# Fitting a nanobody to a helical face of an anti-anti-sigma factor

A protein surface that mixes oily side chains with polar and charged ones poses a double problem: a binder must cover the oily parts closely without leaving buried polar groups unpaired. The target here, an anti-anti-sigma factor from Amycolatopsis, offered such a surface, built mostly from helices. The binder was a nanobody of 116 residues.

Target sequence: MTALRAIWTTPDPRTLRGALSGDLDQVTGDDLLTELTAQLTPGLDDVRLDCGTLGHCDSYGLSILLMIARRVRASGANLHLDERPPELERLLHQTRTLDFLTARAPAE

Starting nanobody: QLQLVESGGGLVQAGGSMRLSCAASGTNNFLSIGWHRQAPGKQRELVAKIVVGFTFYDDSVKGRFTISRDNTKNTVYLQMNSLKVEDTAVYYCAAILSGNIDKQYWGQGTQVTVSS

The two are predicted to dock like this:
């Protein structure tokens, strides 16, 4: 059992960064979605999730990432999944979801 | 082991409709399940898939094709409307299970031929 923690920062006025650690699953995923949604502000260009210390990500975790991508794109920003560990990389490659998750939002 | 069996393919006139079925036997714990196709002389391409309840479509079929799943029958469907000659291909069901993301299962394929 590994609780998910996210440390939110704004490295510049148009970027939101979240450094993730712990597991992304049924126990932790809804809280991450809620926290990220609360951090979204108008005028963000980029939301960067640093996954370098992310642990296990299961199928529920993938569903959360997909919902996050949809919300970030709806706000007009681009989602980035930085420093993806091998387990996450394999999951996104095998499901062919990486392009959707990191697709550029349409120009306004 | 998971086995995927496609059905419903055949010959259809352009503008027509056809429904493909993919019956899955064994487990139903799918991380991803959907359809790919391979036209003569082309690379195999994604058509539509369901990943953890989220649907994805290739741009060339968006608005014309609908993927759906009947969990009670462990079956995935592809409803194809407004068919075009360029939709002619062998259609394959493909799936990944939640417990082993490195193993992708494929059906044997079903031919869809759209005549003008």
């Amino acid at each position: 059992m590994t609780a998910l923690r996210a440390i939110w920062t704004t490295p510049d006025p148009r970027t939101l960064r979240g450094a993730l650690s712990g597991d992304l699953d049924q126990v932790t995923g809804d809280d991450l979605l809620t926290e990220l949604t609360a951090q979204l502000t108008p005028g963000l260009d980029d939301v960067r999730l640093d996954c370098g210390t992310l642990g296990h990500c299961d199928s529920y975790g993938l569903s959360i990432l997909l919902m996050i991508a949809r919300r970030v794109r709806a706000s007009g920003a681009n989602l980035h999944l930085d420093e993806r560990p091998p387990e996450l990389e394999r999951l996104l490659h095998q499901t062919r979801t990486l392009d959707f998750l990191t697709a550029r939002a349409p120009a306004e | 082991q998971l086995q995927l069996v496609e059905s419903g393919g055949g010959l259809v006139q352009a503008g027509g409709s056809m429904r493909l079925s993919c019956a899955a036997s064994g487990t139903n714990n799918f991380l991803s399940i959907g359809w790919h196709r391979q036209a003569p002389g082309k690379q195999r391409e994604l058509v539509a898939k369901i990943v953890v309840g989220f649907t994805f479509y290739d741009d060339s079929v968006k608005g014309r094709f609908t993927i759906s799943r009947d969990n009670t029958k462990n079956t995935v469907y592809l409803q194809m409307n407004s068919l075009k000659v360029e939709d002619t291909a062998v259609y394959y069901c493909a799936a990944i299970l939640s417990g082993n993301i490195d193993k992708q299962y494929w059906g044997q394929g079903t031919q869809v031929t759209v005549s003008s």

Every structure and every judgment of binding below came from prediction, and none from measurement. Residues are numbered sequentially along each chain, not by an antibody scheme. All replacements were in the nanobody's three binding loops, CDR1, CDR2 and CDR3, and each step began from the running best.

## The three binding loops

The first step combined V51I and F56I in CDR2 with I96A and Q104G in CDR3. The starting nanobody had no reliable placement on the target, so the old residues had no assignable partners. The variant was predicted to bind more weakly and was set aside. Its own placement was also uncertain, leaving no contacts to explain the loss.

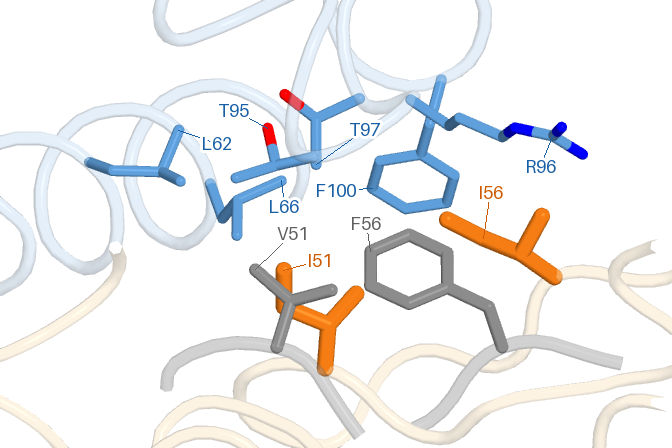
V51I and F56I near target L62, L66, T95, T97 and F100, with old side chains in gray, new ones in orange and target residues in blue. The close-ups each come from a single predicted structure, whose polar contacts are dashed; the description keeps to bonds found in a majority of the models.

Again from the start, L31V and S32H in CDR1 were joined by I96D and D102A in CDR3, all at positions without known partners. Together they were predicted to be deleterious, and the start remained the running best. No trustworthy binding mode emerged to suggest a cause.

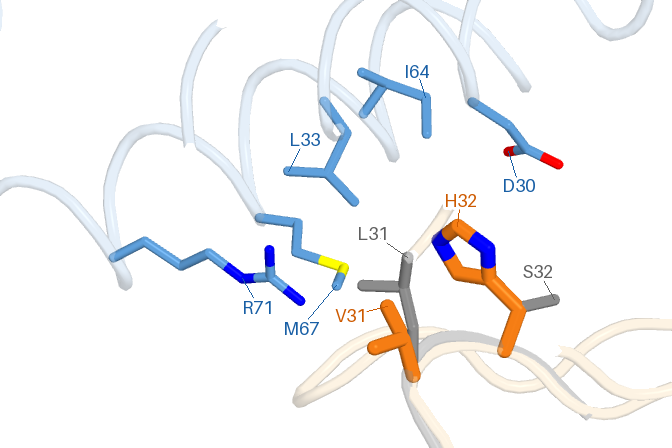
L31V and S32H near target D30, L33, I64, M67 and R71, with the old binder overlaid on the new pose.

Next, K49R exchanged one positive CDR2 side chain, with no established contact, for another. This variant was predicted to bind far more tightly and became the running best. The nanobody now took a definite position, with its R49 hydrogen-bonded to the backbone of target T95 and R96, where a helix gave way to a loop. Arginine's flat guanidinium group can donate hydrogen bonds in several directions, and it may have fitted that backbone better than lysine's single amino group.

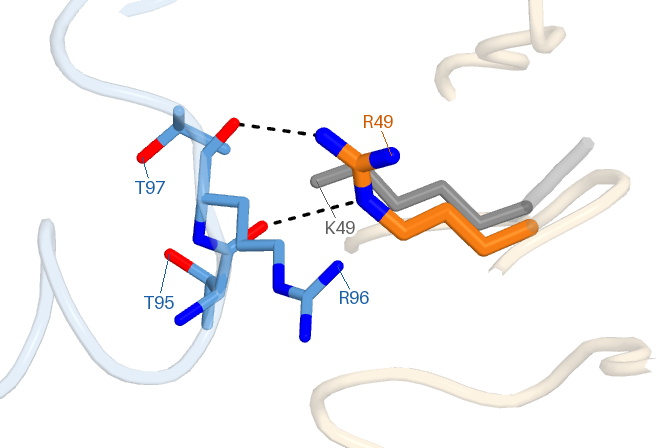
K49R beside target T95, R96 and T97.

## CDR2 and the helical face

With R49 in place, a step brought in L31D, V52T, F54T and F56Y. Binder L31 had rested on target S59, L91 and T95, and V52 on target S59, L62 and S63. The F54 ring had covered target L66, M67 and R70, while F56 had met target T97 and F100. The result was expected to be a much weaker binder and was dropped. It could no longer be placed reliably, probably because more polar side chains suited this partly oily surface poorly, though no single replacement could be blamed.

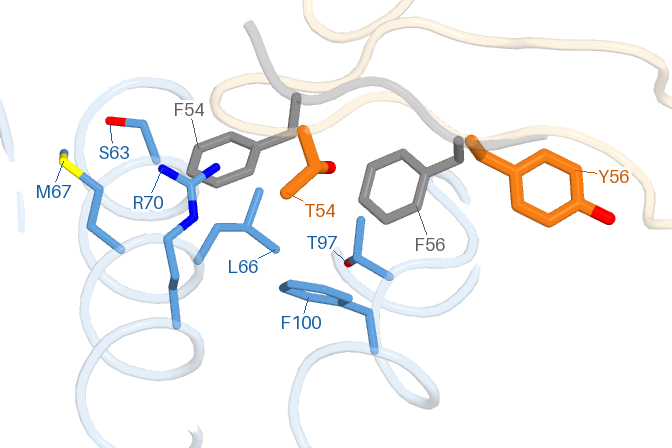
F56Y and F54T, overlaid on the earlier pose, near target L66, M67, R70, T97 and F100.

F56L alone replaced the ring that had lain against target T97 and F100. It was predicted to be strongly deleterious and was not kept. The defined binding mode disappeared. Since leucine is also hydrophobic, this design seemed to depend on the reach or flat shape of phenylalanine.

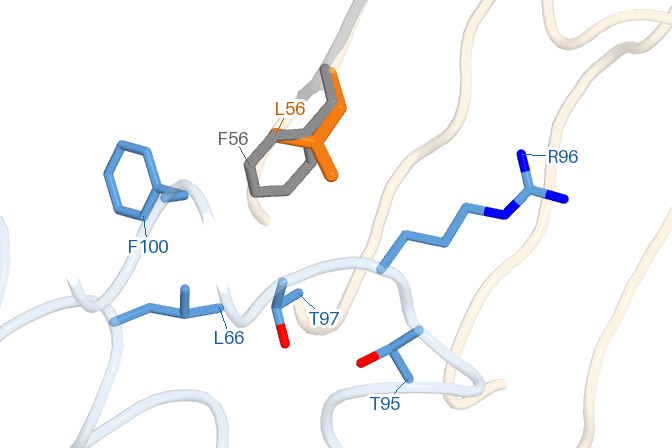
F56L, overlaid on the earlier pose, near target L66, T97 and F100.

R49K was then paired with S98D. Binder R49 had bonded to the backbone of target T95 and R96, and S98 in CDR3 had only grazed target S59. The pair was predicted to bind more weakly, so the running best stood. Binder K49 still reached the same backbone, and D98 gained a hydrogen bond to target S59. The contacts therefore did not explain the loss, although it agreed with the earlier preference for arginine over lysine.

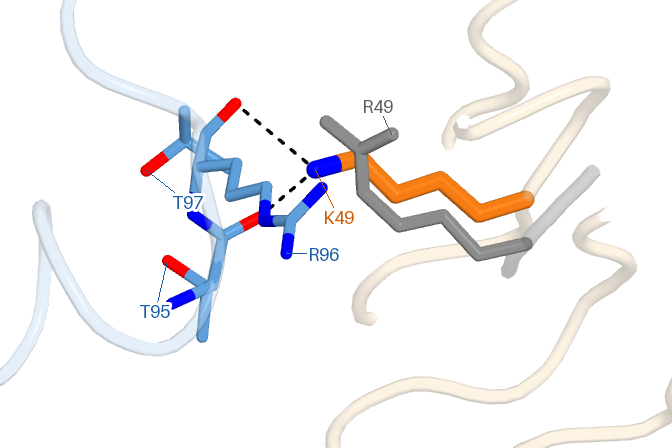
R49K beside target T95, R96 and T97.

Another step combined F56L with I96L, changing the residue against target T97 and F100 and the one against target Q94. Much weaker binding was predicted, and both were discarded. The variant had no dependable placement, but F56L alone had already caused that, so little could be learned about I96L.

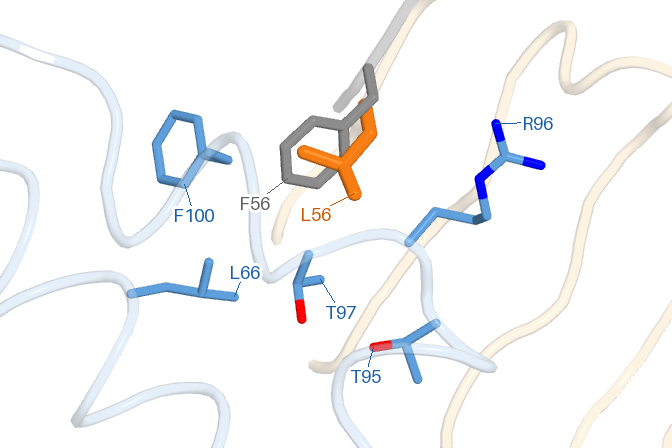
F56L near target L66, T95, R96, T97 and F100.

V51M, V52S, F56Y and D102L came together. Binder V51 had sat against target T95 and T97, V52 against target S59, L62 and S63, and F56 against target T97 and F100, while D102 had brushed target R90 and Q94. The set was predicted to be highly deleterious and was rejected. The model lost its clear orientation, perhaps because three closely fitted CDR2 side chains changed size or polarity at once.

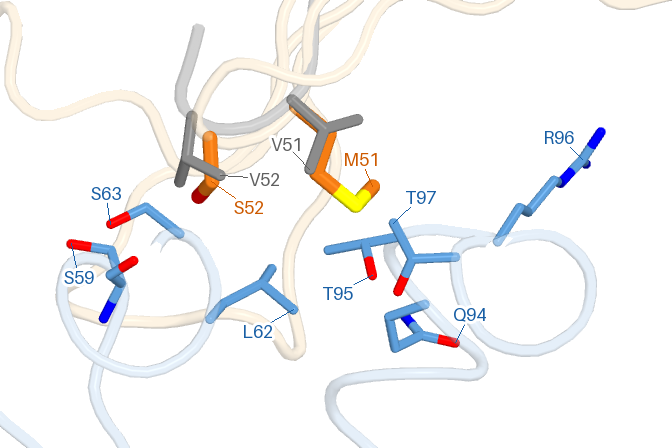
V51M and V52S, overlaid on the earlier pose, near target S59, L62, S63, T95 and T97.

## Around the target's R96 loop

R49P was tried with S98D, altering the arginine bonded to the backbone of target T95 and R96 and the serine at the edge of target S59. The variant was expected to be a stronger binder, and both replacements were carried forward. Binder P49 made no lasting contact with the target, while D98 hydrogen-bonded to target S59. That bond may have helped, but it had also formed in the lysine variant, which differed only at position 49. The contacts did not reveal why proline fared better than lysine.

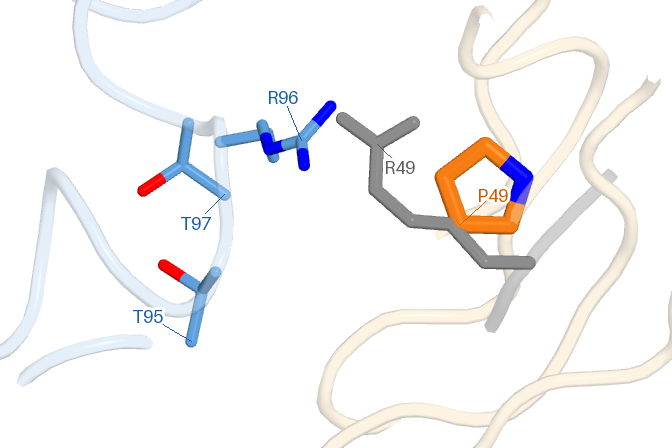
R49P beside target T95, R96 and T97.

On this new running best, S32Y put a large aromatic side chain at a CDR1 position that had made no consistent contact. It was predicted to bind far more weakly and was not adopted. Binder Y32 did reach target T95, so an added contact was no guarantee of a gain. The ring may have disturbed the surrounding fit.

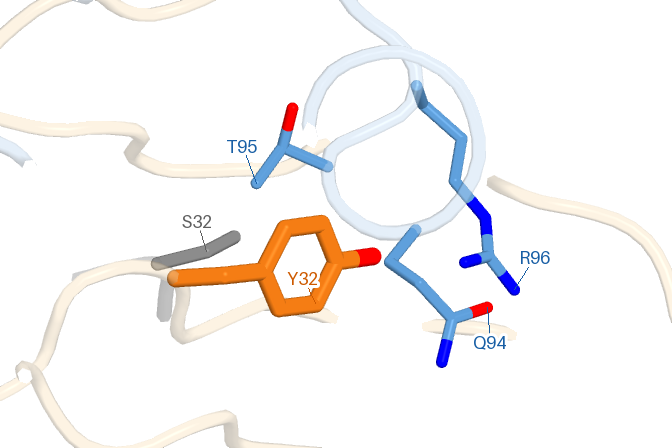
S32Y near target Q94, T95 and R96.

The following step combined S32Y, P49R, F56L and Q104E. Of the old residues, only F56 had touched the target consistently, now at L66 and F100. The combination was predicted to bind more tightly, and all four entered the running best. Binder Y32 lay against target T95 and R96, R49 hydrogen-bonded to the backbone of target R96, and E104 formed a salt bridge with that same arginine. Binder L56 kept contact with target F100.

S32Y and F56L had each been predicted to be strongly deleterious alone, so their effects evidently depended on their surroundings. Plausibly, engaging target R96 through packing, hydrogen bonding and charge together accommodated the tyrosine and reduced the need for a ring at binder position 56. No single replacement could take the credit.

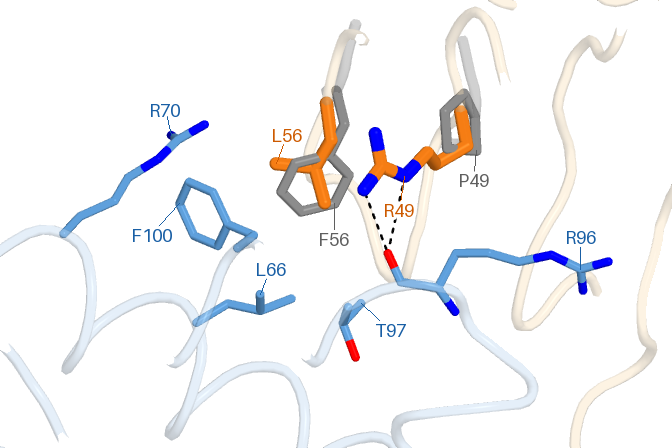
F56L and P49R near target L66, R70, R96, T97 and F100.

## The hydrophobic contacts

V51W, V52I, L56W and I101D were introduced together. Binder V51 had touched target T95 and T97, V52 target S59 and S63, and L56 target F100. In CDR3, I101 had nestled among target R90, L91 and Q94, with its backbone hydrogen-bonded to that glutamine. A far weaker binder was expected, and the running best was retained. No clear binding mode survived. Larger side chains could have crowded CDR2, and aspartate would have put a charge where a hydrocarbon had fitted.

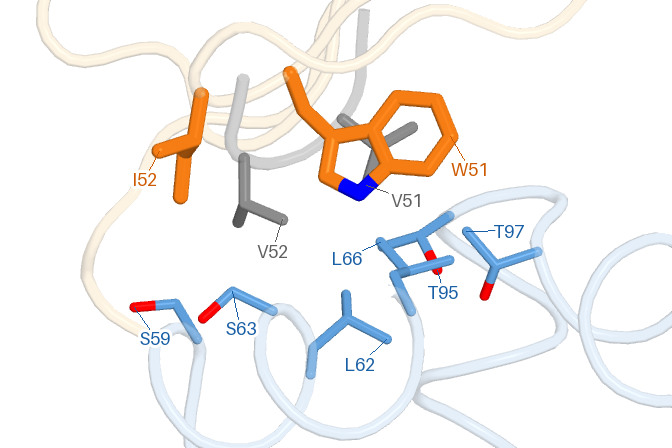
V51W and V52I, overlaid on the earlier pose, near target S59, S63, T95 and T97.

L31S and E104D shortened two side chains, the leucine against target S59 and T95 and the glutamate paired with target R96. They were predicted to be strongly deleterious and were left behind. The nanobody's position became uncertain, possibly reflecting both lost packing and a shorter reach toward the arginine.

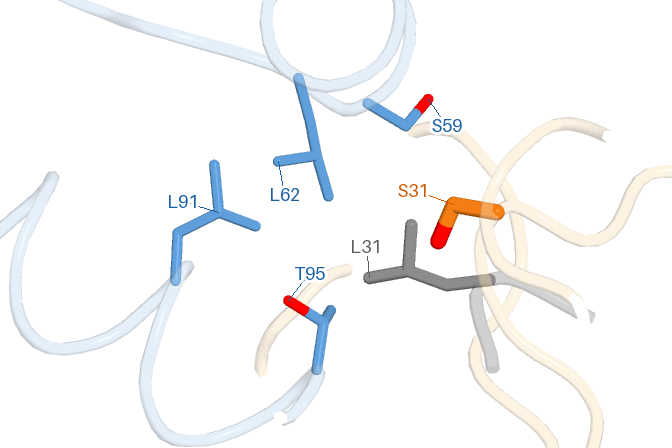
L31S near target S59, L62, L91 and T95.

L31V was then combined with I101E. The leucine had contacted target S59 and T95, and the isoleucine target R90, L91 and Q94. This variant was predicted to bind much more weakly and was not kept. Binder V31 retained only target T95, while E101 skimmed target L91 and Q94 without the backbone hydrogen bond. No salt bridge to target R90 appeared, which suggested that close packing had been lost without any compensating charge pair.

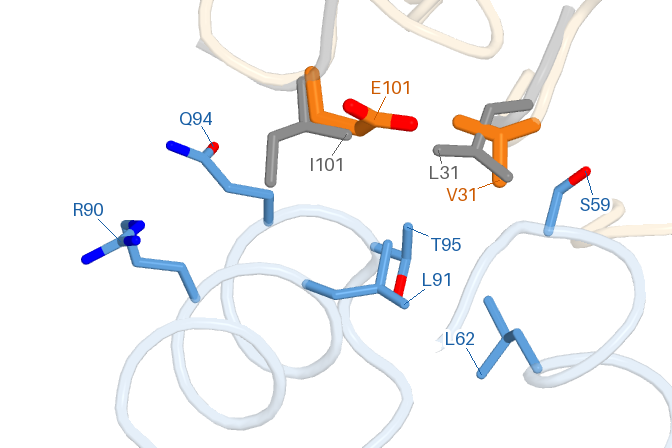
L31V and I101E near target S59, R90, L91, Q94 and T95.

In CDR2, V52Y and F54R replaced the valine against target S59 and S63 and the ring spanning target S63, L66, M67 and R70. The prediction was for far weaker binding, and the pair was dropped. The complex had no settled arrangement. Tyrosine may have been too bulky, and arginine would have brought positive charge onto an oily patch beside target R70.

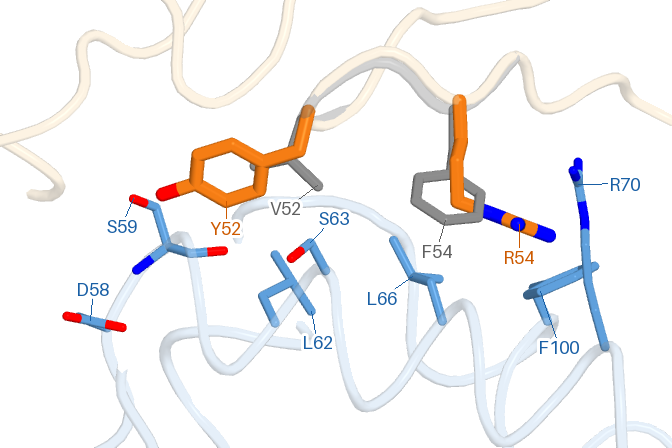
F54R and V52Y, overlaid on the earlier pose, near target S59, L62, S63, L66 and R70.

## Contacts with the target's polar groups

E104D alone removed one methylene from the binder's partner for target R96. The replacement was predicted to be strongly deleterious, so glutamate stayed. Binder D104 still formed the salt bridge, and the contacts alone did not account for the loss. The shorter side chain may have reached the arginine only at a cost to the nearby fit.

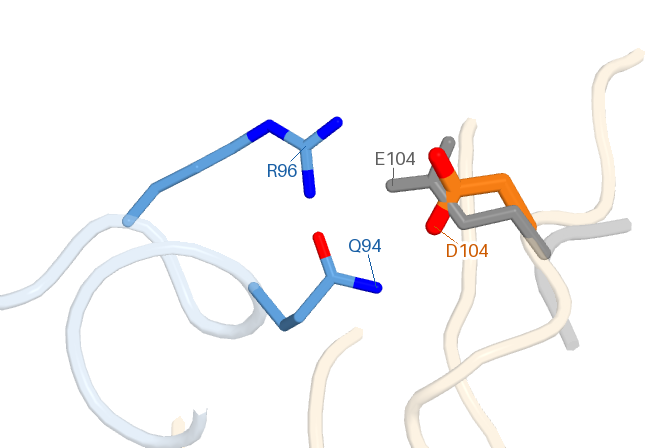
E104D near target Q94 and R96.

R49K and D98S restored two starting residues, replacing the groups hydrogen-bonded to the backbone of target R96 and to target S59. The outcome was expected to be a much weaker binder, and neither was retained. Its placement was unreliable. Lysine had again accompanied a poorer prediction, though removing the aspartate could also have contributed.

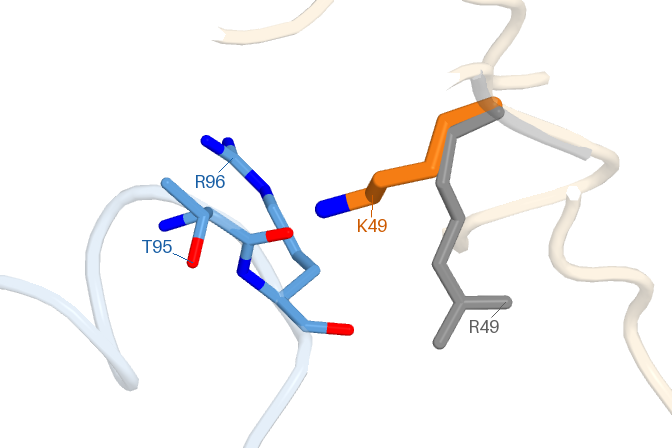
R49K, overlaid on the earlier pose, beside target T95 and R96.

V51E changed the small side chain tucked against target T95 and T97. It was predicted to bind far more weakly, leaving the running best unchanged. No convincing orientation remained. Threonines offer methyl groups as well as hydroxyls, and a carboxylate there would probably have shed water without finding a countercharge.

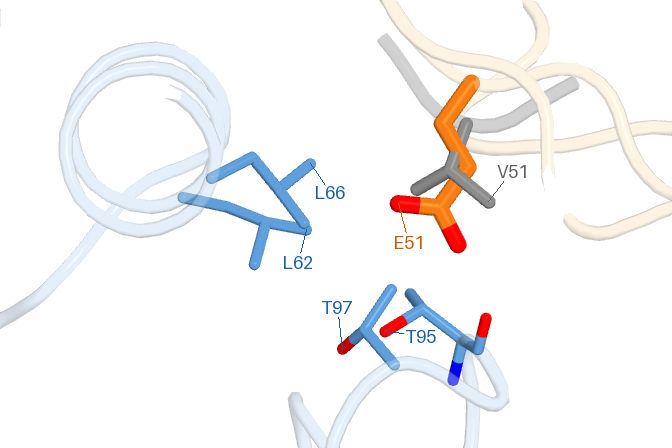
V51E, overlaid on the earlier pose, near target L62, L66, T95 and T97.

E104W exchanged the glutamate paired with target R96 for a large, uncharged ring system. It was predicted to be roughly neutral, and the running best kept E104. Binder W104 made only glancing contact with target Q94 and R96, while binder R49 gained packing against target R96. That adjustment may have offset the missing salt bridge. Since aspartate had kept the bridge and fared much worse, fit seemed to matter more here than charge alone.

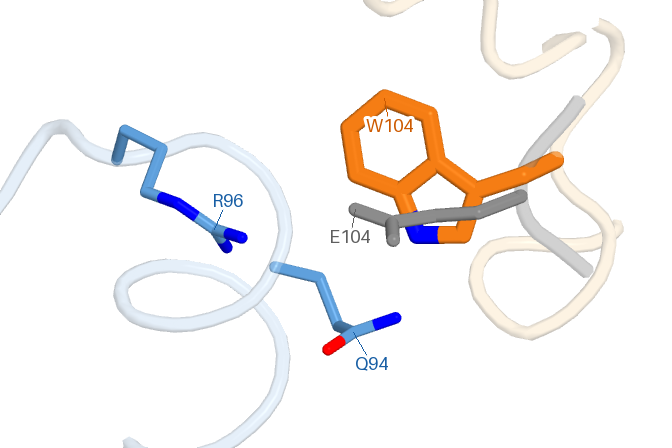
E104W near target Q94 and R96.

## The whole interface

The best design overall carried S32Y, K49R, F56L, S98D and Q104E relative to the start. It was predicted to bind far more tightly than the starting nanobody, with a confidently modelled interface.

Final nanobody: QLQLVESGGGLVQAGGSMRLSCAASGTNNFLYIGWHRQAPGKQRELVARIVVGFTLYDDSVKGRFTISRDNTKNTVYLQMNSLKVEDTAVYYCAAILDGNIDKEYWGQGTQVTVSS

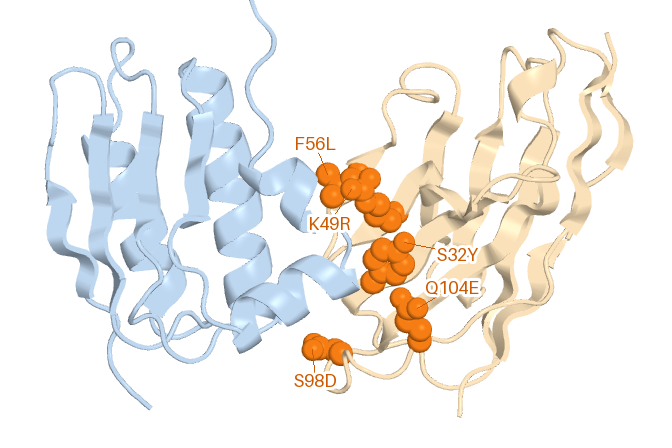
The final complex, with the target in pale blue, the binder in pale orange and the side chains that differ from the start as orange spheres.

The predictions favored a closely fitted hydrophobic surface on the binder: L31 against target S59 and T95, compact valines at 51 and 52, F54 across target L66 and M67, and I96 and I101 beside target Q94. Position 56 suited a hydrophobic partner for target F100, with leucine accepted only alongside other replacements. Variants that made these positions polar, charged or much bulkier were predicted to bind more weakly, although most changed several residues at once, and V51E was the only isolated test of charge.

Around that surface, the predictions favored enclosing target R96 with binder Y32, R49, E104 and the framework residue L46, while binder D98 bonded to target S59 and binder D102 paired with target R90. They accepted tryptophan at 104 and, in an earlier design, proline at 49. They disfavored lysine at 49, aspartate at 104, and either S32Y or F56L introduced alone.